A Nanobody on the Proline-Lined Strands of an AIG2-Like Protein

The surface covered here lies on the gamma-glutamylcyclotransferase AIG2-like domain-containing protein. It is built from two stretches of the target's chain. The first runs from E32 through P34 and Y36 to P53, G56 and S58; the second runs from M89 and P92 to K100, I101 and S103. Greasy patches around the prolines and I101 sit beside charged groups, notably E32 and K100, so a binder must satisfy both kinds of chemistry.

The binder is a nanobody, numbered sequentially along the chain shown. In the starting template, I33 of CDR1 packs against the target's E32, P34 and P92. In CDR2, S53 hydrogen-bonds to E32 and S58, and L58 rests on I101. In CDR3, Y100 and L107 cover Y36 and its neighbours. Every structure and every outcome below is computed; the verdicts reflect how good the interface looks to a model, and no experiment stands behind them.

Target sequence: MEKRYYIAYGSNLNIRQMRMRCPSARIIGTAEIPGYGLLFKGSRTGSYLTIEPKEGVSVPVAVWETTEEDEAALDRYEGFPAFYYKAEMKLPIKGIRSGKIRSRKVYGYIMHEDRPHGIPSGYYVRTCLEGYRNFGFDEKILLEAVADSRRYCHEK

Starting binder sequence: QVQLQESGGGLVQAGGSLRLSCAASGRISSRTILGWYRQAPGKERELVATILSDGNTLYADSVRGRFTIARDNAKNTVYLQMNSLNPEDTAVYYCNAIGYDRELRRLAEYWGQGTQVTVSS

In silico complex, binder last:
Amino acid sequence: MEKRYYIAYGSNLNIRQMRMRCPSARIIGTAEIPGYGLLFKGSRTGSYLTIEPKEGVSVPVAVWETTEEDEAALDRYEGFPAFYYKAEMKLPIKGIRSGKIRSRKVYGYIMHEDRPHGIPSGYYVRTCLEGYRNFGFDEKILLEAVADSRRYCHEK
Amino acid sequence: QVQLQESGGGLVQAGGSLRLSCAASGRISSRTILGWYRQAPGKERELVATILSDGNTLYADSVRGRFTIARDNAKNTVYLQMNSLNPEDTAVYYCNAIGYDRELRRLAEYWGQGTQVTVSS
């Protein structure tokens, strides 16, 4: 079975959740996606994280080694290909234990860009924040995306 | 389209120093990931040093403490200062950039042609 490297930038940063979804996936390390920013989009039933091009920022990601079975489970969870599509890229990865760097091909899920902006649930935000803490990512990145979601949606 | 051109390679004695330069012919965002790779004969190309989008630097274990990567945004140039060179550092060195490409509408990777570094014993 061929293994591939999955990048997570949202709720699958949460190690407990990822272990439930993909029990055989293994944490490899961290990376970043330059020139992309976090934002919340979705449907009437919920809003979730995605990434889209944005000058001057980057998105931190965790890297998981996944099996074909893991990827199939992720495809189902993400509603691929209707809700999210897959993108492939090559990134330098800092190993989680060793701190050593190695370049690898990775895949991730990006929500189709025509989805509307939306405000995430408190539960979803807390799940993603816990994931940020798991990897020591700058929480301001996530919290700014939450604040942006309110501005886009013009709440009273 | 971004083009990368390395310079500064050559022959140097073990224990010596060399500074590689990589000039970009297109505009590189300050958030672009920049790096140096090397490939010795019969070996796979390996990442040597990188500057992340926030300016933090990471190094391969084999060069940590001896090599320094730096960026000069005004000159659109990335450098690799190589000190305490040993024969195992002999390789073709490649400049690399990773950033969003508006024409391709995706993340793109750019490579230079490479510059030879040879360290004699």

1. The first candidate carries the substitution S53D in CDR2, and it is far less likely to bind, by the model. In the template, S53 reaches E32 through its backbone and makes further hydrogen bonds to E32 and S58. With aspartate, the model finds no dependable placement for the complex, so no new contacts can be read. A likely reason is that a negative charge has been set beside the target's own negative E32. The template is unchanged.

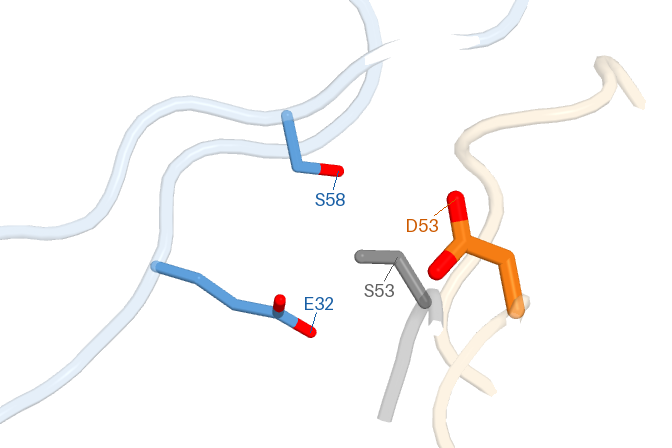
S53D, laid onto the earlier design's pose, with the old side chain in gray, the new one in orange and the target's E32 and S58 in blue. Here and below, any dashes link polar atoms that lie close in one sampled model; the description keeps to bonds found in a majority of the models.

2. S53K puts a positive charge at the same CDR2 position. It is predicted to be strongly damaging, and the starting design remains the template. The serine's hydrogen bonds to E32 and S58 are again the contacts at stake, and the modelled complex again lacks a trustworthy arrangement. Lysine's charge is opposite to that of E32, so charge alone cannot account for both results at position 53. Aspartate and lysine are both larger than serine, which suggests that small size matters here.

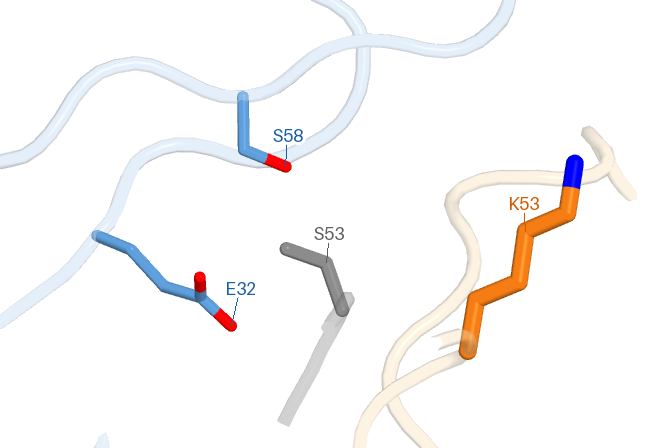
S53K, laid onto the earlier design's pose, with the target's E32 and S58.

3. The next candidate has I33L in CDR1, a swap between two greasy side chains of equal size. By the model it is far less likely to bind, and it is set aside. I33 packs on the target's E32, P34 and P92, in the middle of the interface. Leucine offers the same greasy character but branches at a different point, and shape may therefore be what counts. With no reliable pose for the variant, that remains an inference.

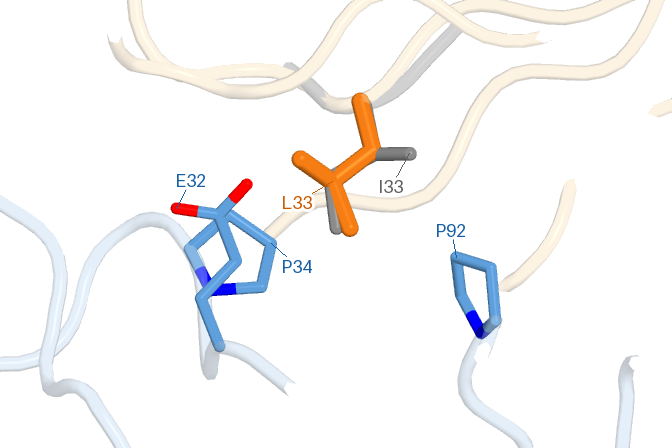
I33L in CDR1, with the target's E32, P34 and P92.

4. Two substitutions arrive together: L52V in CDR2 and G99S in CDR3. The pair is predicted to be severely damaging, so the template stands. Neither original residue does much at the interface: L52 only grazes the target's E32, and the binder's G99 only grazes P34. The variant's pose is not dependable, and such faint contacts do not explain so large a drop. Nor can the blame be divided between the two changes.

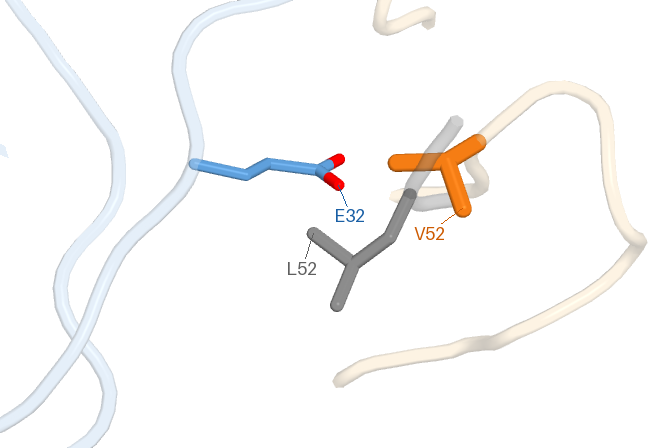
L52V, laid onto the earlier design's pose, with the target's E32.

5. R106P, in CDR3, makes the candidate far less likely to bind, by the model, and it is not carried forward. R106 has no more than a light touch on the target's Y36, so little direct contact is at risk. Proline, however, restricts the backbone, and it may disturb the loop that also presents Y100 and L107. The model gives no confident arrangement against which to check this.

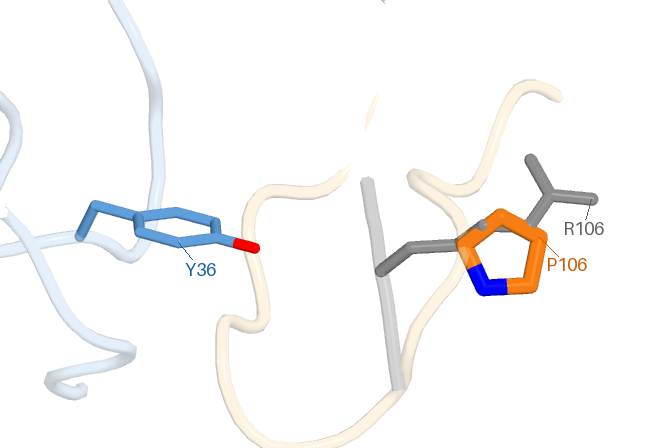
R106P, laid onto the earlier design's pose, with the target's Y36.

6. L58K, at the end of CDR2, is predicted to be highly damaging, and the template is kept. L58 packs on the target's I101, one greasy side chain against another. Lysine replaces that with a positive charge, in a neighbourhood where the target already has K100. Repulsion and the loss of a greasy partner plausibly both contribute, though the complex is not placed well enough to show the new side chain's surroundings.

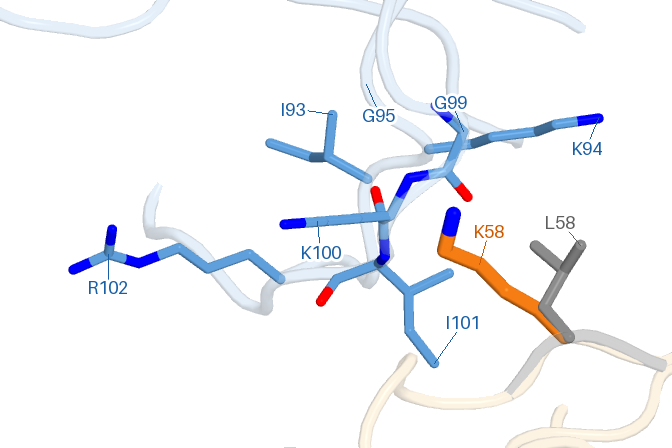
L58K, laid onto the earlier design's pose, with the target's I93, K94, G95, G99, K100, I101 and R102.

7. L107V trims a CDR3 side chain and is predicted to be tolerated: the candidate scores about level with the template, which stays in place. L107 packs on the target's P34, Y36 and M89, and V107 keeps Y36 and M89 while letting go of P34. Elsewhere, the binder's Y37 loses its hydrogen bond and packing to S103, and D61 no longer packs on K100. Valine is smaller but still greasy, which may be why the change costs so little.

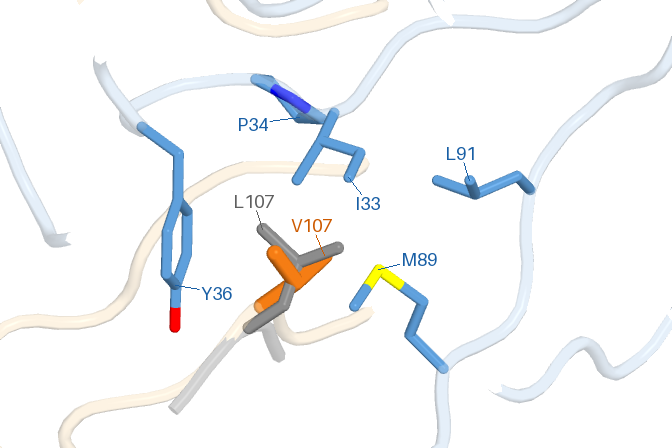
L107V in CDR3, with the target's I33, P34, Y36, M89 and L91.

8. D54S, in CDR2, is predicted to be strongly advantageous, and this candidate becomes the new template. D54 has no steady contact with the target. S54 hydrogen-bonds to E32 through its backbone and makes a further hydrogen bond to the same residue. L52 now packs on P92, while I33 gives up its contact with E32, and S53 keeps only its backbone hydrogen bond there. Removing a negative charge from the vicinity of E32 is the probable benefit.

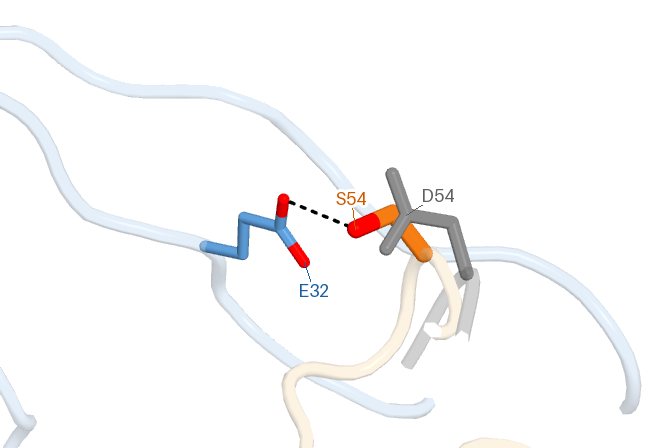
D54S in CDR2, with the target's E32.

9. L52F in CDR2 and G99L in CDR3 are introduced together on the new template. The pair is far less likely to bind, by the model, and the template does not move. L52 now packs on the target's E32 and P92, while G99 still just brushes P34. Both substitutions add bulk, but the variant has no dependable pose, so this result alone cannot say which of them does the harm.

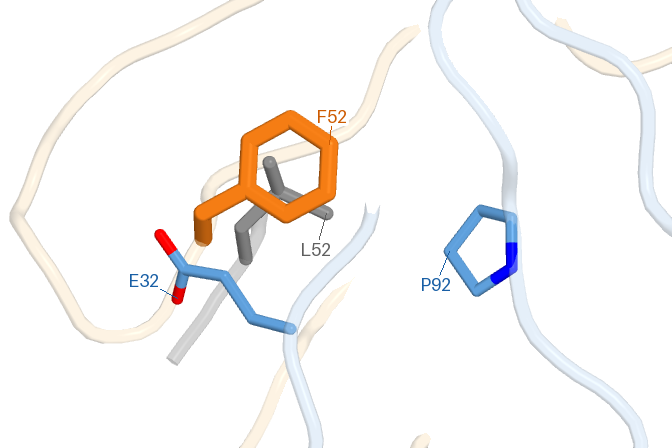
L52F in CDR2, with the target's E32 and P92.

10. R102Y replaces a charged CDR3 residue with an aromatic one. It is predicted to be damaging, though not as severely as the pair before it, and the template is retained. R102 forms a salt bridge with the target's E55, whereas Y102 only skims that residue. S53 regains hydrogen bonds to E32 and S58, but these do not make up the difference in the prediction. Losing the attraction between opposite charges is a reasonable explanation.

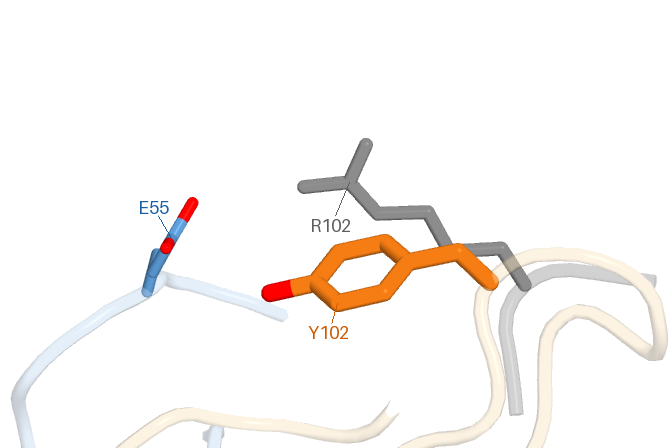
R102Y in CDR3, with the target's E55.

11. L58W is predicted to be strongly damaging, so the D54S design continues as the template. L58 packs on the target's K94 and I101. W58 holds on to I101 and gains a hydrogen bond to the backbone of the target's G99, but loses K94. S30 and S53 also pick up hydrogen bonds, to E55 and to E32 and S58. Against this, Y37 loses S103 and L47 loses P92. Tryptophan's bulk may displace these neighbours.

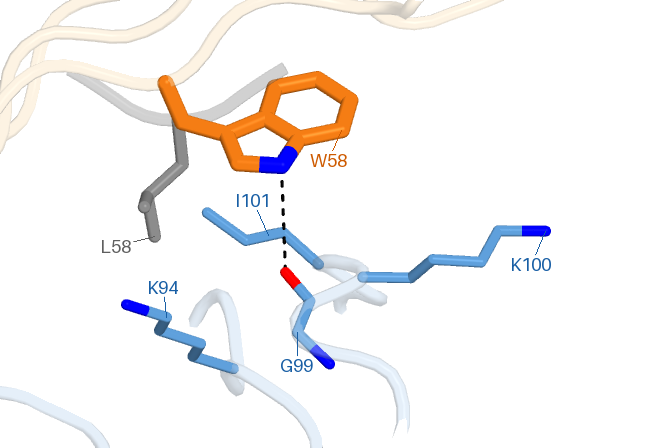
L58W in CDR2, with the target's K94, G99, K100 and I101.

12. G99L is now tried by itself in CDR3. The candidate is more likely to bind, by the model, and it becomes the template. Leucine makes no more of the target's P34 than glycine did, a glancing contact in both cases. Next to it, the binder's I98 moves its packing from L91 to P92. These contacts do not really explain the gain. The result does suggest that L52F was the more harmful member of the pair in candidate 9.

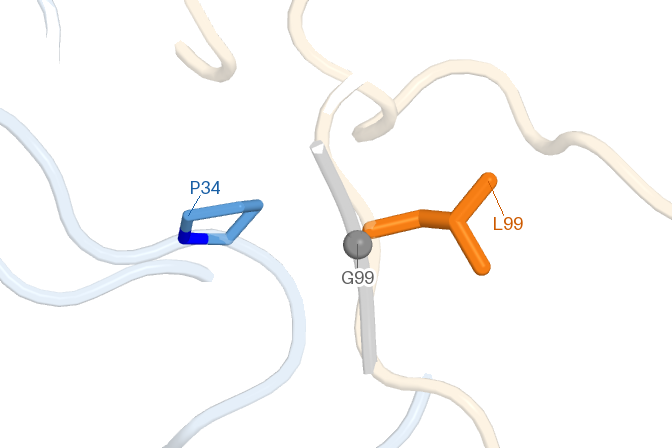
G99L in CDR3, with the target's P34.

13. R31D in CDR1 and R102Y in CDR3 are made together. The pair is predicted to be advantageous, and the candidate takes over as the template. R31 hydrogen-bonds to the backbone of the target's G56 and packs on G56 and V57; D31 hydrogen-bonds to the backbone of both G35 and G56 and packs on both. R102 gives up its salt bridge with E55, and Y102 packs on P53 instead. S29 also comes to rest on E55. Since R102Y alone was unfavourable on an earlier template, R31D may supply the gain, but it is never tested alone.

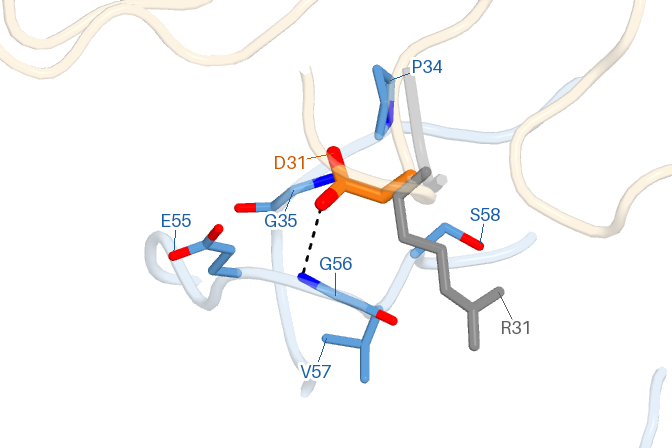
R31D in CDR1, with the target's P34, G35, E55, G56, V57 and S58.

14. L52F returns as a single substitution in CDR2. It is less likely to bind, by the model, and the template holds. F52 packs on the same target residues as L52, namely E32 and P92. Around it, D31 gains packing on V57 and S53 gains a hydrogen bond to S58, but S53 and S54 both lose their backbone hydrogen bonds to E32, and Y37 loses its hydrogen bond to S103. The larger ring probably fits only at its neighbours' expense.

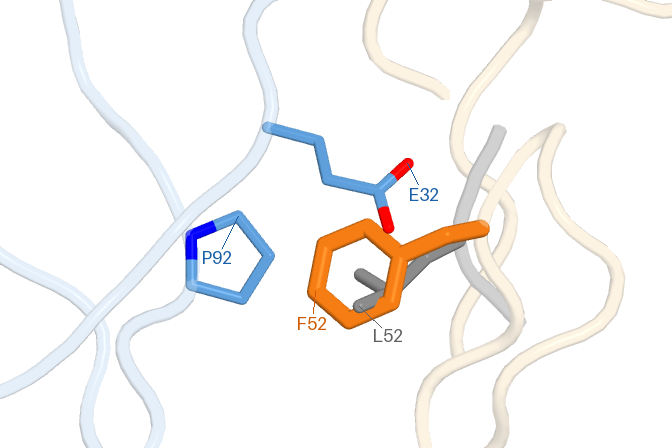
L52F in CDR2, with the target's E32 and P92.

15. Y102T, in CDR3, is predicted to be neutral, and the template is not replaced. Y102 packs on the target's P53, while T102 has no lasting contact with the target at all. An aromatic side chain can be exchanged for a small polar one with no clear change in the prediction, so the packing on P53 appears to contribute little.

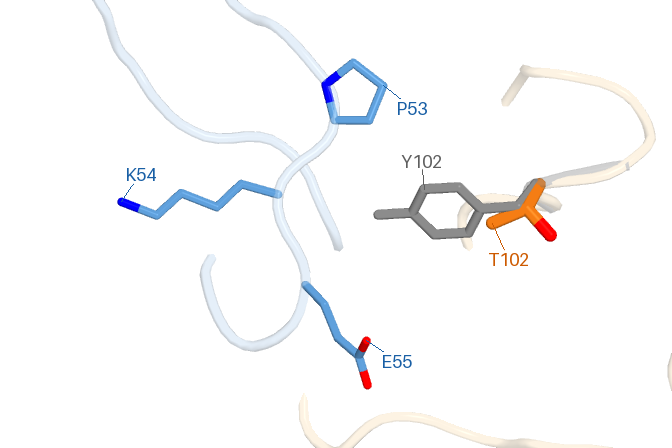
Y102T in CDR3, with the target's P53, K54 and E55.

16. I33L in CDR1 and L58Q in CDR2 are combined. The candidate is far less likely to bind, by the model, and is not adopted. L33 still packs on P34 and P92, and Q58 still packs on K94 and I101. S53 gains hydrogen bonds to E32 and S58, but Y37 loses its hydrogen bond to S103, L52 loses P92, and S54 loses its backbone hydrogen bond to E32. I33L was also harmful alone on the starting template; the share due to glutamine is unknown.

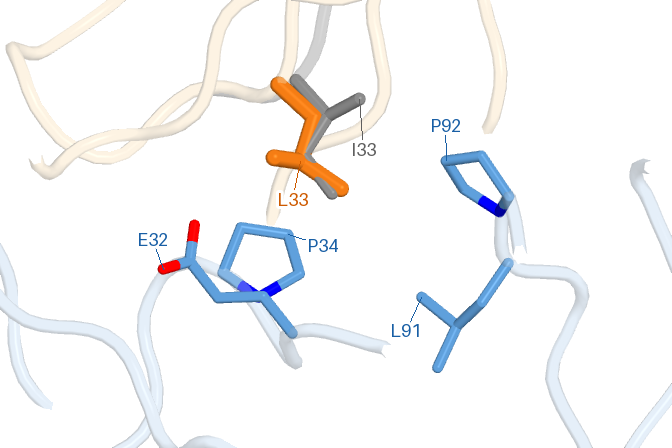
I33L in CDR1, with the target's E32, P34, L91 and P92.

The best design overall is candidate 13, which differs from the start by R31D, D54S, G99L and R102Y. It is predicted to be far more likely to bind than the starting design, and its modelled pose is a confident one. Its interface also includes salt bridges from R27 to the target's E55 and from E109 to K90.

Final binder sequence: QVQLQESGGGLVQAGGSLRLSCAASGRISSDTILGWYRQAPGKERELVATILSSGNTLYADSVRGRFTIARDNAKNTVYLQMNSLNPEDTAVYYCNAILYDYELRRLAEYWGQGTQVTVSS

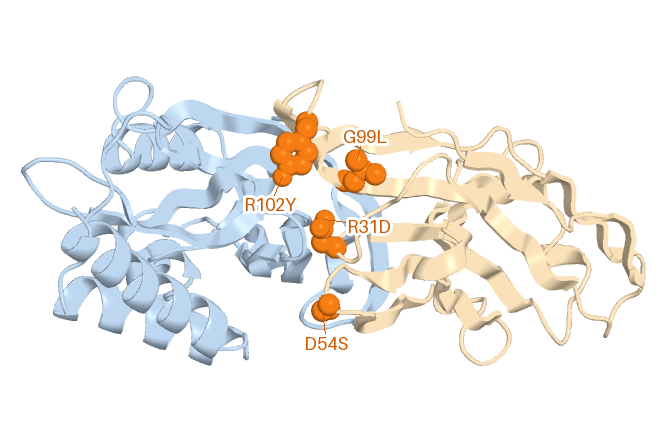
The whole final complex, target in pale blue and binder in pale orange, with the side chains that differ from the start shown as orange spheres.

What this target wants from a binder, as far as the predictions go, begins at E32. They favor small, uncharged side chains at 53 and 54: serine at 54 improves on aspartate, and neither aspartate nor lysine is accepted at 53. Next to them, leucine at 52 is favored over the bulkier phenylalanine; valine was tried only alongside another change.

Facing P34 and P92, isoleucine at 33 is the safest choice, since leucine does badly both alone and in combination. Against K94 and I101, position 58 favors a greasy side chain of leucine's size; lysine and tryptophan both fare poorly, and glutamine remains untested by itself. Position 107 is more forgiving, with valine about as good as leucine.

In CDR3, leucine is favored over glycine at 99, for reasons the contacts do not reveal, and proline at 106 is best avoided. Aspartate at 31 looks promising near G35 and G56, but its benefit is known only together with R102Y. At 102, tyrosine and threonine are predicted to be equivalent once aspartate is at 31, so that position seems to carry little of the interface.